# Antibody Fv variants against Caulobacter vibrioides MurU

The surface that this antibody Fv covered on N-acetylmuramate alpha-1-phosphate uridylyltransferase (MurU) from Caulobacter vibrioides consisted mostly of loops, together with short stretches of helix, and was rich in charged and polar side chains. All structures and outcomes described here are computational predictions, and none has been tested by experiment.

Target sequence: MSQAPKIAMVLAAGLGTRMRPLTNDRPKALVEVAGKALIDHMLDRLVAASVETAVVNVHYFADLVEAHLRAREAKGLAPRIVISDERVQALETGGGIKHALALLGEGPVFVANIDSIWIEHAGAAVDAVAAAWDPERMDVCLMLASTTESLGFHDTGDVFLSADGLVRFKDAGEIAPLVYVGVHICKPEITADGPDGPFSLLPLWKRLAADGRVCGVAPEGLWMHVGDPQAKLAAEARLAEA

Starting design: VH: EVQLVQSGAEVKKPGESLRISCKGSGYTFTLYYMHWVRQAPGQGLEWMGGINPESGGTGYNQKFKGRVTISADKSISTAYLQWSSLKASDTAMYYCARDGGDREYFDYWGQGTLVTVSS VL: AIQLTQSPSSLSASVGDRVTITCSATSYVQYMHWYLQKPGQSPQLLIYDASNRATGVPDRFSGSGSGTDFTLKISRVEAEDVGVYYCQQYNIYPLTFGQGTKVEIK

Co-folded model of the target and the binder:
């Protein structure tokens, strides 16, 4: 049984327009929370889970993202960085993974947004996702949080989780108790038949979930979506209390 | 090309039943939620509810719960809005609108079905 | 339910004018969207997630804001921009729209 991917796709190509004015002169990935860039918060979590290589997509202020990551490497910090260049066109989550398939190689990968920060209450959350990964049972394993233990996510939620870890996406107008918090494991080849160009993972996940191929875990903690300047301040306040 | 084509205008009397339809084409119908939005004459937009066409699961604005039924037939890519007993206050334009997949915005809209309820 | 209040409720503009429409929410909104309903037509999506232009929407349209205060701007209005503009939230059910802003072009 494969336990943990060594490769992560890190999604850093977004315009970050909701973060304005903080993103007028820098990408969202380089906006700081408690003195540390968002991308570094996520990279440190992935390294703690033994990730060796991060494939990072870039688009908005791509040169600044690359320079930051090369400076991180120059300090001897893991992981090794491989750039997936989306300067010509932002490709969204599904398109970004498809575009990076050759860089991601064969086998499962972590996929991580850069705009989730969390406080762990019981064990390492990324390790919990890896421990649940079973490629015979699932094509995707989501990191989830309770809507009541999360900040900056929408109150209507995303998913229900069965006793055996199967994900059901909420129906239209339904309130769900759990949200996807921006970290998952997948078989990246699930994107191979998608269109060239931009597309979202969500329709693909819904199809896979209907076939019982999407699982998730909800580790204990407090999750914060840093999607705008008010959310950044709220996250900093909570981190100061921890 | 994504298209949502609604059934034609209806003139009804209070107390009558009615079912209007919305047929989706140019995409995989079951992968995108479908919503119904009401616009009373001269008024703004009002969300009524939605349906997951794959599961048949529905959610309603409490204002309309018990007044309408939302359903879908995925074999013919069609969503429905149904009243068992119309009121004069149900006179409005009714739109179907496709949920854009992951950020809960309505990226495609039907042409609208005008329902007129008068004695 | 989250109430969305648009300002102004109506306006009249000349071709080439800058138009600004605001949408204020009674509580925090993570996801705000904007629609245009041209006379005699269905609504059409202009902006999703506060600031992203929908496919085919000209770059003269822009959206901004976060939290409770959101703005739609038309940098140089054209005759075809006539209609009613609506903001819409998804943060809490029921989904709600603003009351609309009618834009007339003279």

Binder residues are marked heavy or light, and all others belong to the target. Numbering runs sequentially along each chain and follows no antibody scheme. Each variant was made from the incumbent, the best design at that point, and compared with it.

1. Heavy L31E with light N91F scored below the starting design. Heavy Leu31, in CDR-H1, had rested against Pro203 and Arg207 on a target helix, while light Asn91, in CDR-L3, had only grazed the loop from His154 to Thr156. The variant could not be placed reliably on the target, so there were no new contacts to interpret and neither edit could be blamed alone. The pair was dropped.

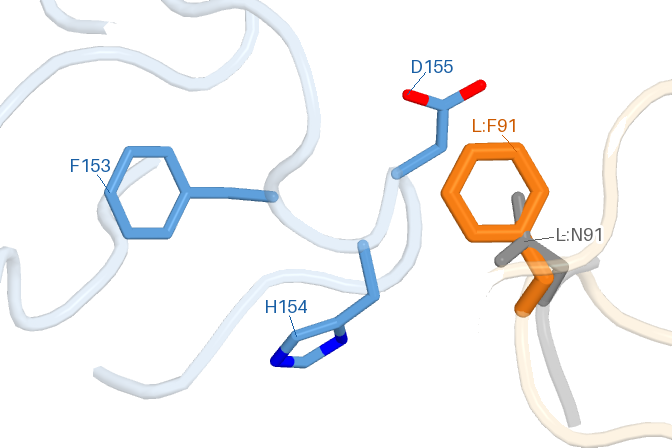
Light N91F near Phe153, His154 and Asp155, with the old side chain gray, the new one orange and target residues blue. Each close-up shows one of several predicted models, with close polar atoms joined by dashes; only those that persist from model to model count as bonds in the text.

2. Heavy G57N with heavy D102S gave a large predicted loss and was discarded. Heavy Gly57, in CDR-H2, had lain at the edge of Asp171 and Ala172. Heavy Asp102, in CDR-H3, had hydrogen-bonded to Ser200 and leaned on Leu202. No dependable pose emerged. Asparagine may have crowded the first site, or the shorter serine may have fallen short at the second, but the two effects could not be separated.

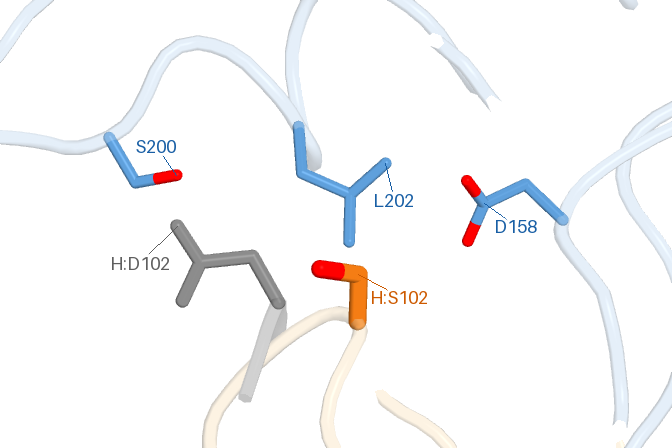
Heavy D102S with target Asp158, Ser200 and Leu202.

3. Light S51E with light N91Q scored level with the incumbent. Light Ser51, in CDR-L2, had touched and hydrogen-bonded to Thr17; glutamate did the same and also reached the backbone of Thr17 and Arg18. Light Gln91 bonded to the backbone of Phe153 and formed a main-chain hydrogen bond with Asp155. The added bonds brought no net benefit, perhaps because they merely replaced bonds to water, and the starting design stayed.

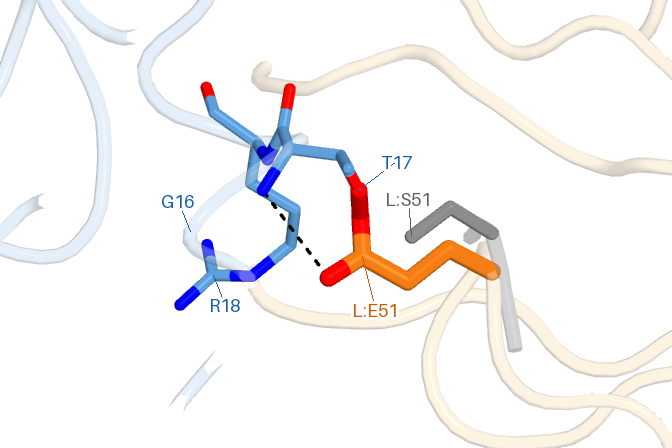
Light S51E beside target Gly16, Thr17 and Arg18.

4. Heavy L31E with light N91H produced a large predicted gain and became the incumbent. Heavy Glu31 exchanged leucine's packing for a salt bridge with Arg207. Light His91 settled against His154 and made a main-chain hydrogen bond with Asp155, engaging a loop that asparagine had hardly reached. Elsewhere, heavy Tyr33 gained a bond to Lys206, while light Gln30 gained packing against His154 and lost bonds to Gly152 and His225. Variant 1 had also carried heavy Glu31, so histidine evidently suited light position 91 better than phenylalanine, possibly because its ring is smaller and polar. How the gain divided between the two edits remained unknown.

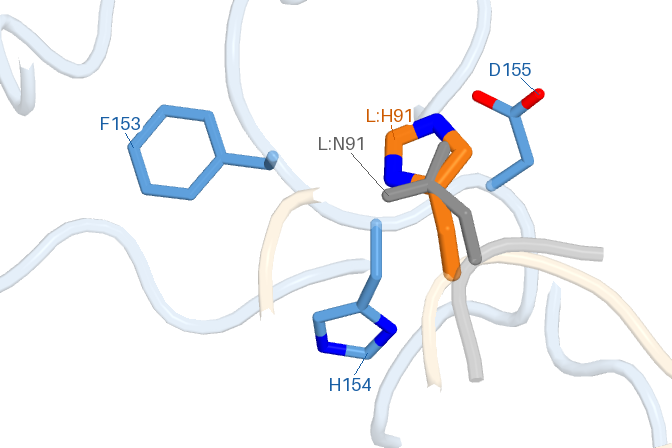
Light N91H with target Phe153, His154 and Asp155.

5. Heavy G59E was predicted to be very harmful and was not kept. Heavy Gly59, in CDR-H2, had come close enough to Ala172 for their backbones to share a hydrogen bond. With glutamate, the binder had no well-defined position on the target. So close an approach may have left no room for a long, charged side chain.

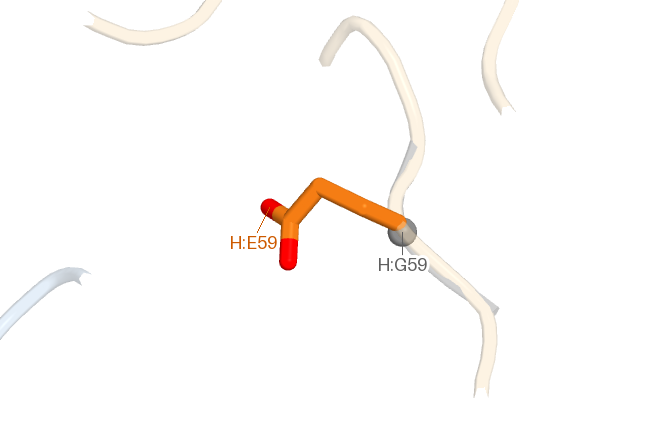
Heavy G59E, with the previous binder laid onto the new pose.

6. Heavy G59S scored far below the incumbent and was also rejected. Again the pose was too uncertain to show whether the bond to Ala172 survived. Since small, neutral serine fared badly too, charge and length were unlikely to be the whole explanation. The position probably required glycine, either for its lack of a side chain or for the backbone angles it allows.

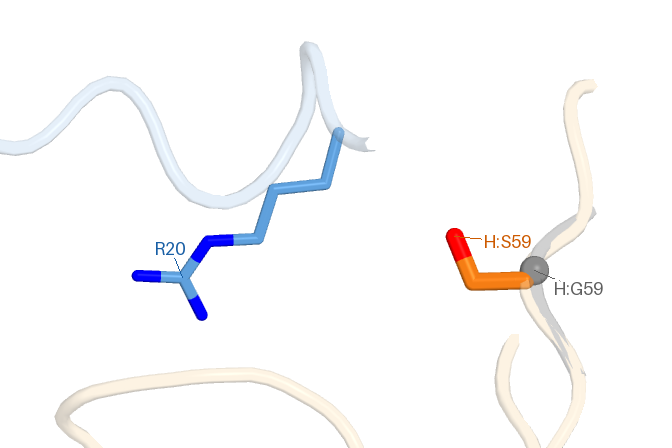
Heavy G59S and target Arg20, with the previous binder superimposed on the new pose.

7. Heavy G100F was predicted to be helpful and was carried forward. Heavy Gly100, in CDR-H3, had made no consistent contact with the target. The phenylalanine ring lay against Ser200, Leu202 and Pro203, and light Tyr28 picked up a contact with Gln230. Leucine and proline offered a nonpolar patch on this largely polar surface, and covering it was the likely source of the gain.

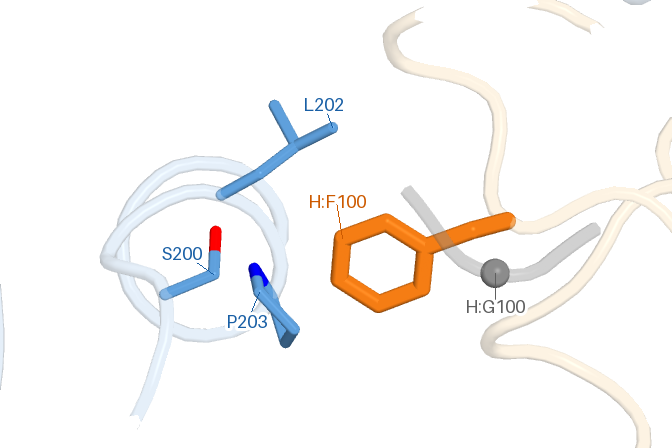
Heavy G100F with target Ser200, Leu202 and Pro203.

8. Light I92A was predicted to be harmless, with no gain to displace the incumbent. Light Ile92, in CDR-L3, had packed against Asp155, whereas alanine only brushed Asp155 and Thr156. Light His91 gained a hydrogen bond to Asp155 and light Tyr93 one to the Gly173 backbone, but some packing disappeared, including that of heavy Phe100 against Leu202. The bulk of isoleucine appeared dispensable.

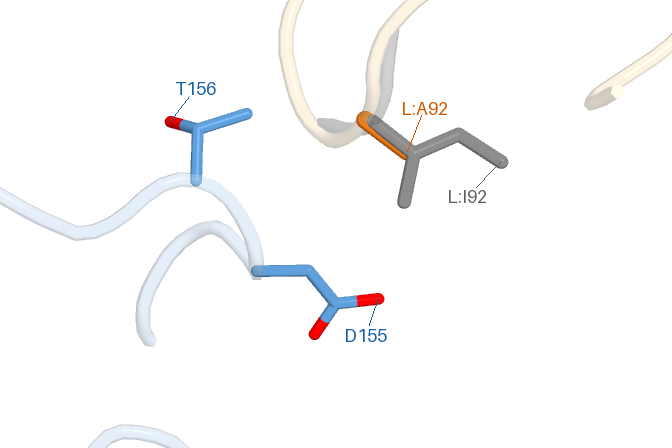
Light I92A beside target Asp155 and Thr156.

9. Light D49Q brought a large predicted loss, so aspartate stayed. Light Asp49, in CDR-L2, had formed a salt bridge with Arg18, and neutral glutamine made only glancing contact there. CDR-H3 contacts changed as well: heavy Glu104 lost its salt bridge with Lys170, while heavy Arg103 gained one with Glu92. The new contacts did not compensate, which suggested that a negative charge facing Arg18 helped to position the binder.

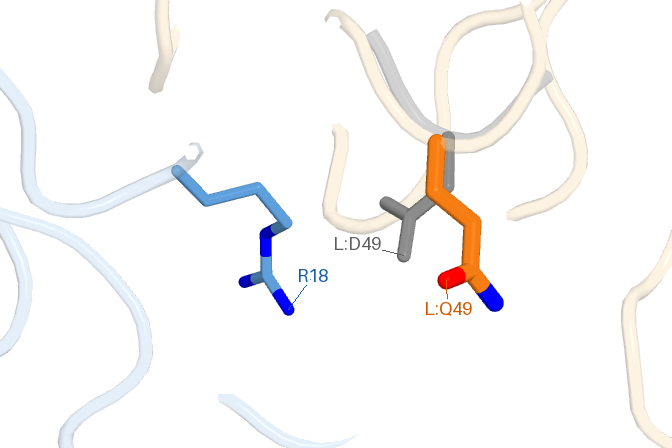
Light D49Q with target Arg18.

10. Light I92S scored about the same as the incumbent and was not adopted. Serine replaced isoleucine's packing against Asp155 with a hydrogen bond, and light Tyr93 again bonded to the Gly173 backbone. A hydroxyl is a natural partner for a carboxylate, yet as with alanine, the exchange seemed to matter little.

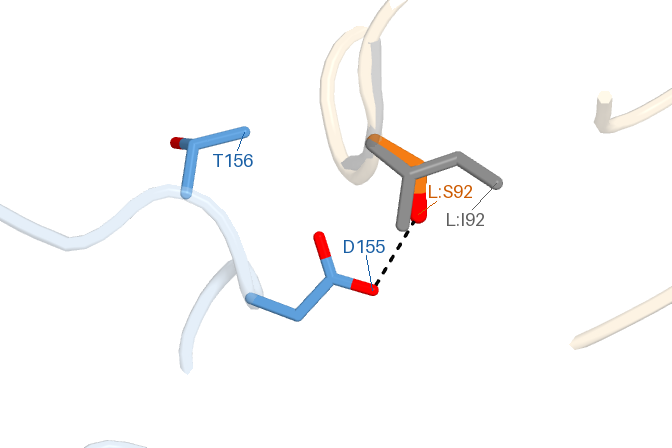
Light I92S near target Asp155 and Thr156.

11. Light I92G gave a slight predicted gain and became the incumbent. Glycine gave up the packing against Asp155 and only skimmed Thr156, while neighbouring light His91 gained a hydrogen bond to Asp155. That bond had also appeared with alanine, so the contacts did not account for the small advantage. Greater backbone freedom in CDR-L3 may have contributed.

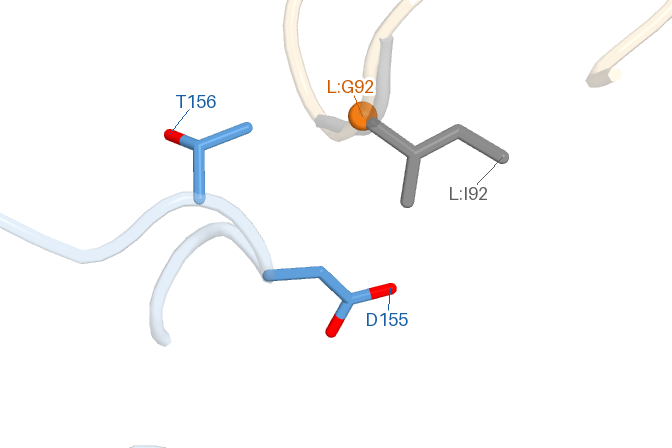
Light I92G with target Asp155 and Thr156.

12. Light Y90N scored far below the incumbent and was dropped. Light Tyr90, in CDR-L3, had packed against His154 and Thr156 and hydrogen-bonded to both, as well as to Lys170. Asparagine held no lasting contact. Heavy Glu31 also lost its salt bridge and heavy Phe100 came away from Ser200 and Pro203, although CDR-H3 formed new salt bridges with Lys206 and Glu92. Tyrosine's reach across two target loops probably steadied the wider interface.

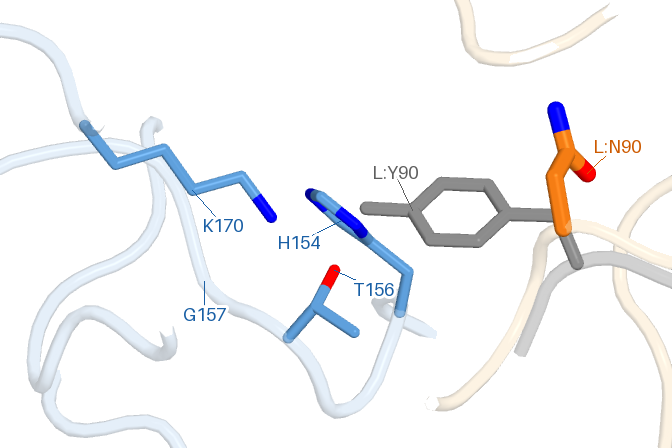
Light Y90N among target His154, Thr156, Gly157 and Lys170.

13. Heavy Y33V was predicted to be very harmful, and tyrosine was retained. Heavy Tyr33, in CDR-H1, had lain against Asp171 and Ala172 while hydrogen-bonding to Lys206 and the Lys170 backbone. The variant yielded no trustworthy pose. Valine, short and lacking a hydroxyl, presumably could not link the loop and helix in the same way.

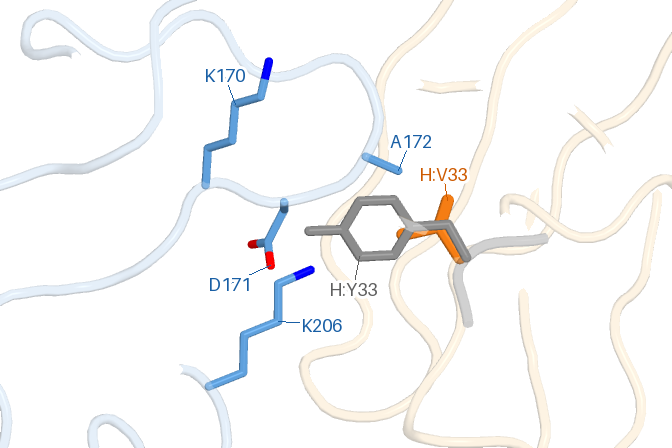
Heavy Y33V with target Lys170, Asp171, Ala172 and Lys206.

14. Light G92L was a predicted loss, leaving glycine in place. Where glycine had scarcely met the target, leucine restored packing against Asp155. Light Gln30 and light Ala50 gained contacts, while light Tyr28 lost its packing against Asp228. Taken with isoleucine, alanine and serine, this suggested that side-chain contact with Asp155 offered no advantage here, and that leucine's shape may have disturbed the fit of the light chain.

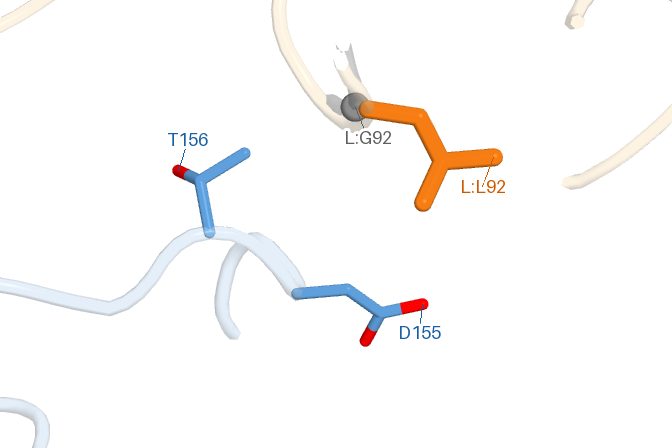
Light G92L beside target Asp155 and Thr156.

The best design overall was variant 11, carrying heavy L31E and G100F with light N91H and I92G. It scored far above the starting design, and its interface was predicted with confidence.

Final design: VH: EVQLVQSGAEVKKPGESLRISCKGSGYTFTEYYMHWVRQAPGQGLEWMGGINPESGGTGYNQKFKGRVTISADKSISTAYLQWSSLKASDTAMYYCARDFGDREYFDYWGQGTLVTVSS VL: AIQLTQSPSSLSASVGDRVTITCSATSYVQYMHWYLQKPGQSPQLLIYDASNRATGVPDRFSGSGSGTDFTLKISRVEAEDVGVYYCQQYHGYPLTFGQGTKVEIK

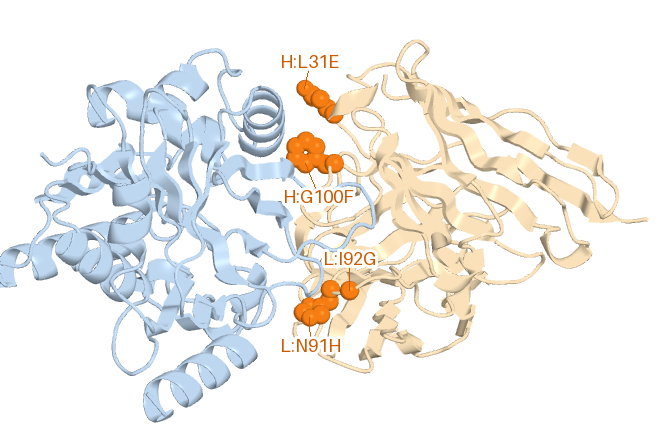
The whole final complex, with the target pale blue, the binder pale orange and side chains that differ from the start as orange spheres.

Against this target, the predictions favored acidic side chains opposite two arginines: light Asp49 at Arg18 and, with less certainty because it was never tested alone, heavy Glu31 at Arg207. They also favored tyrosines able both to pack and to hydrogen-bond, at heavy 33 by Lys170 to Ala172 and at light 90 by His154 and Thr156. A nonpolar ring at heavy 100 suited Leu202 and Pro203, and histidine was preferred to phenylalanine at light 91. Glycine was strongly favored at heavy 59, against the Ala172 backbone, and marginally at light 92. The predicted changes to avoid were adding a side chain at heavy 59, shortening either tyrosine, neutralizing light Asp49 and placing leucine at light 92.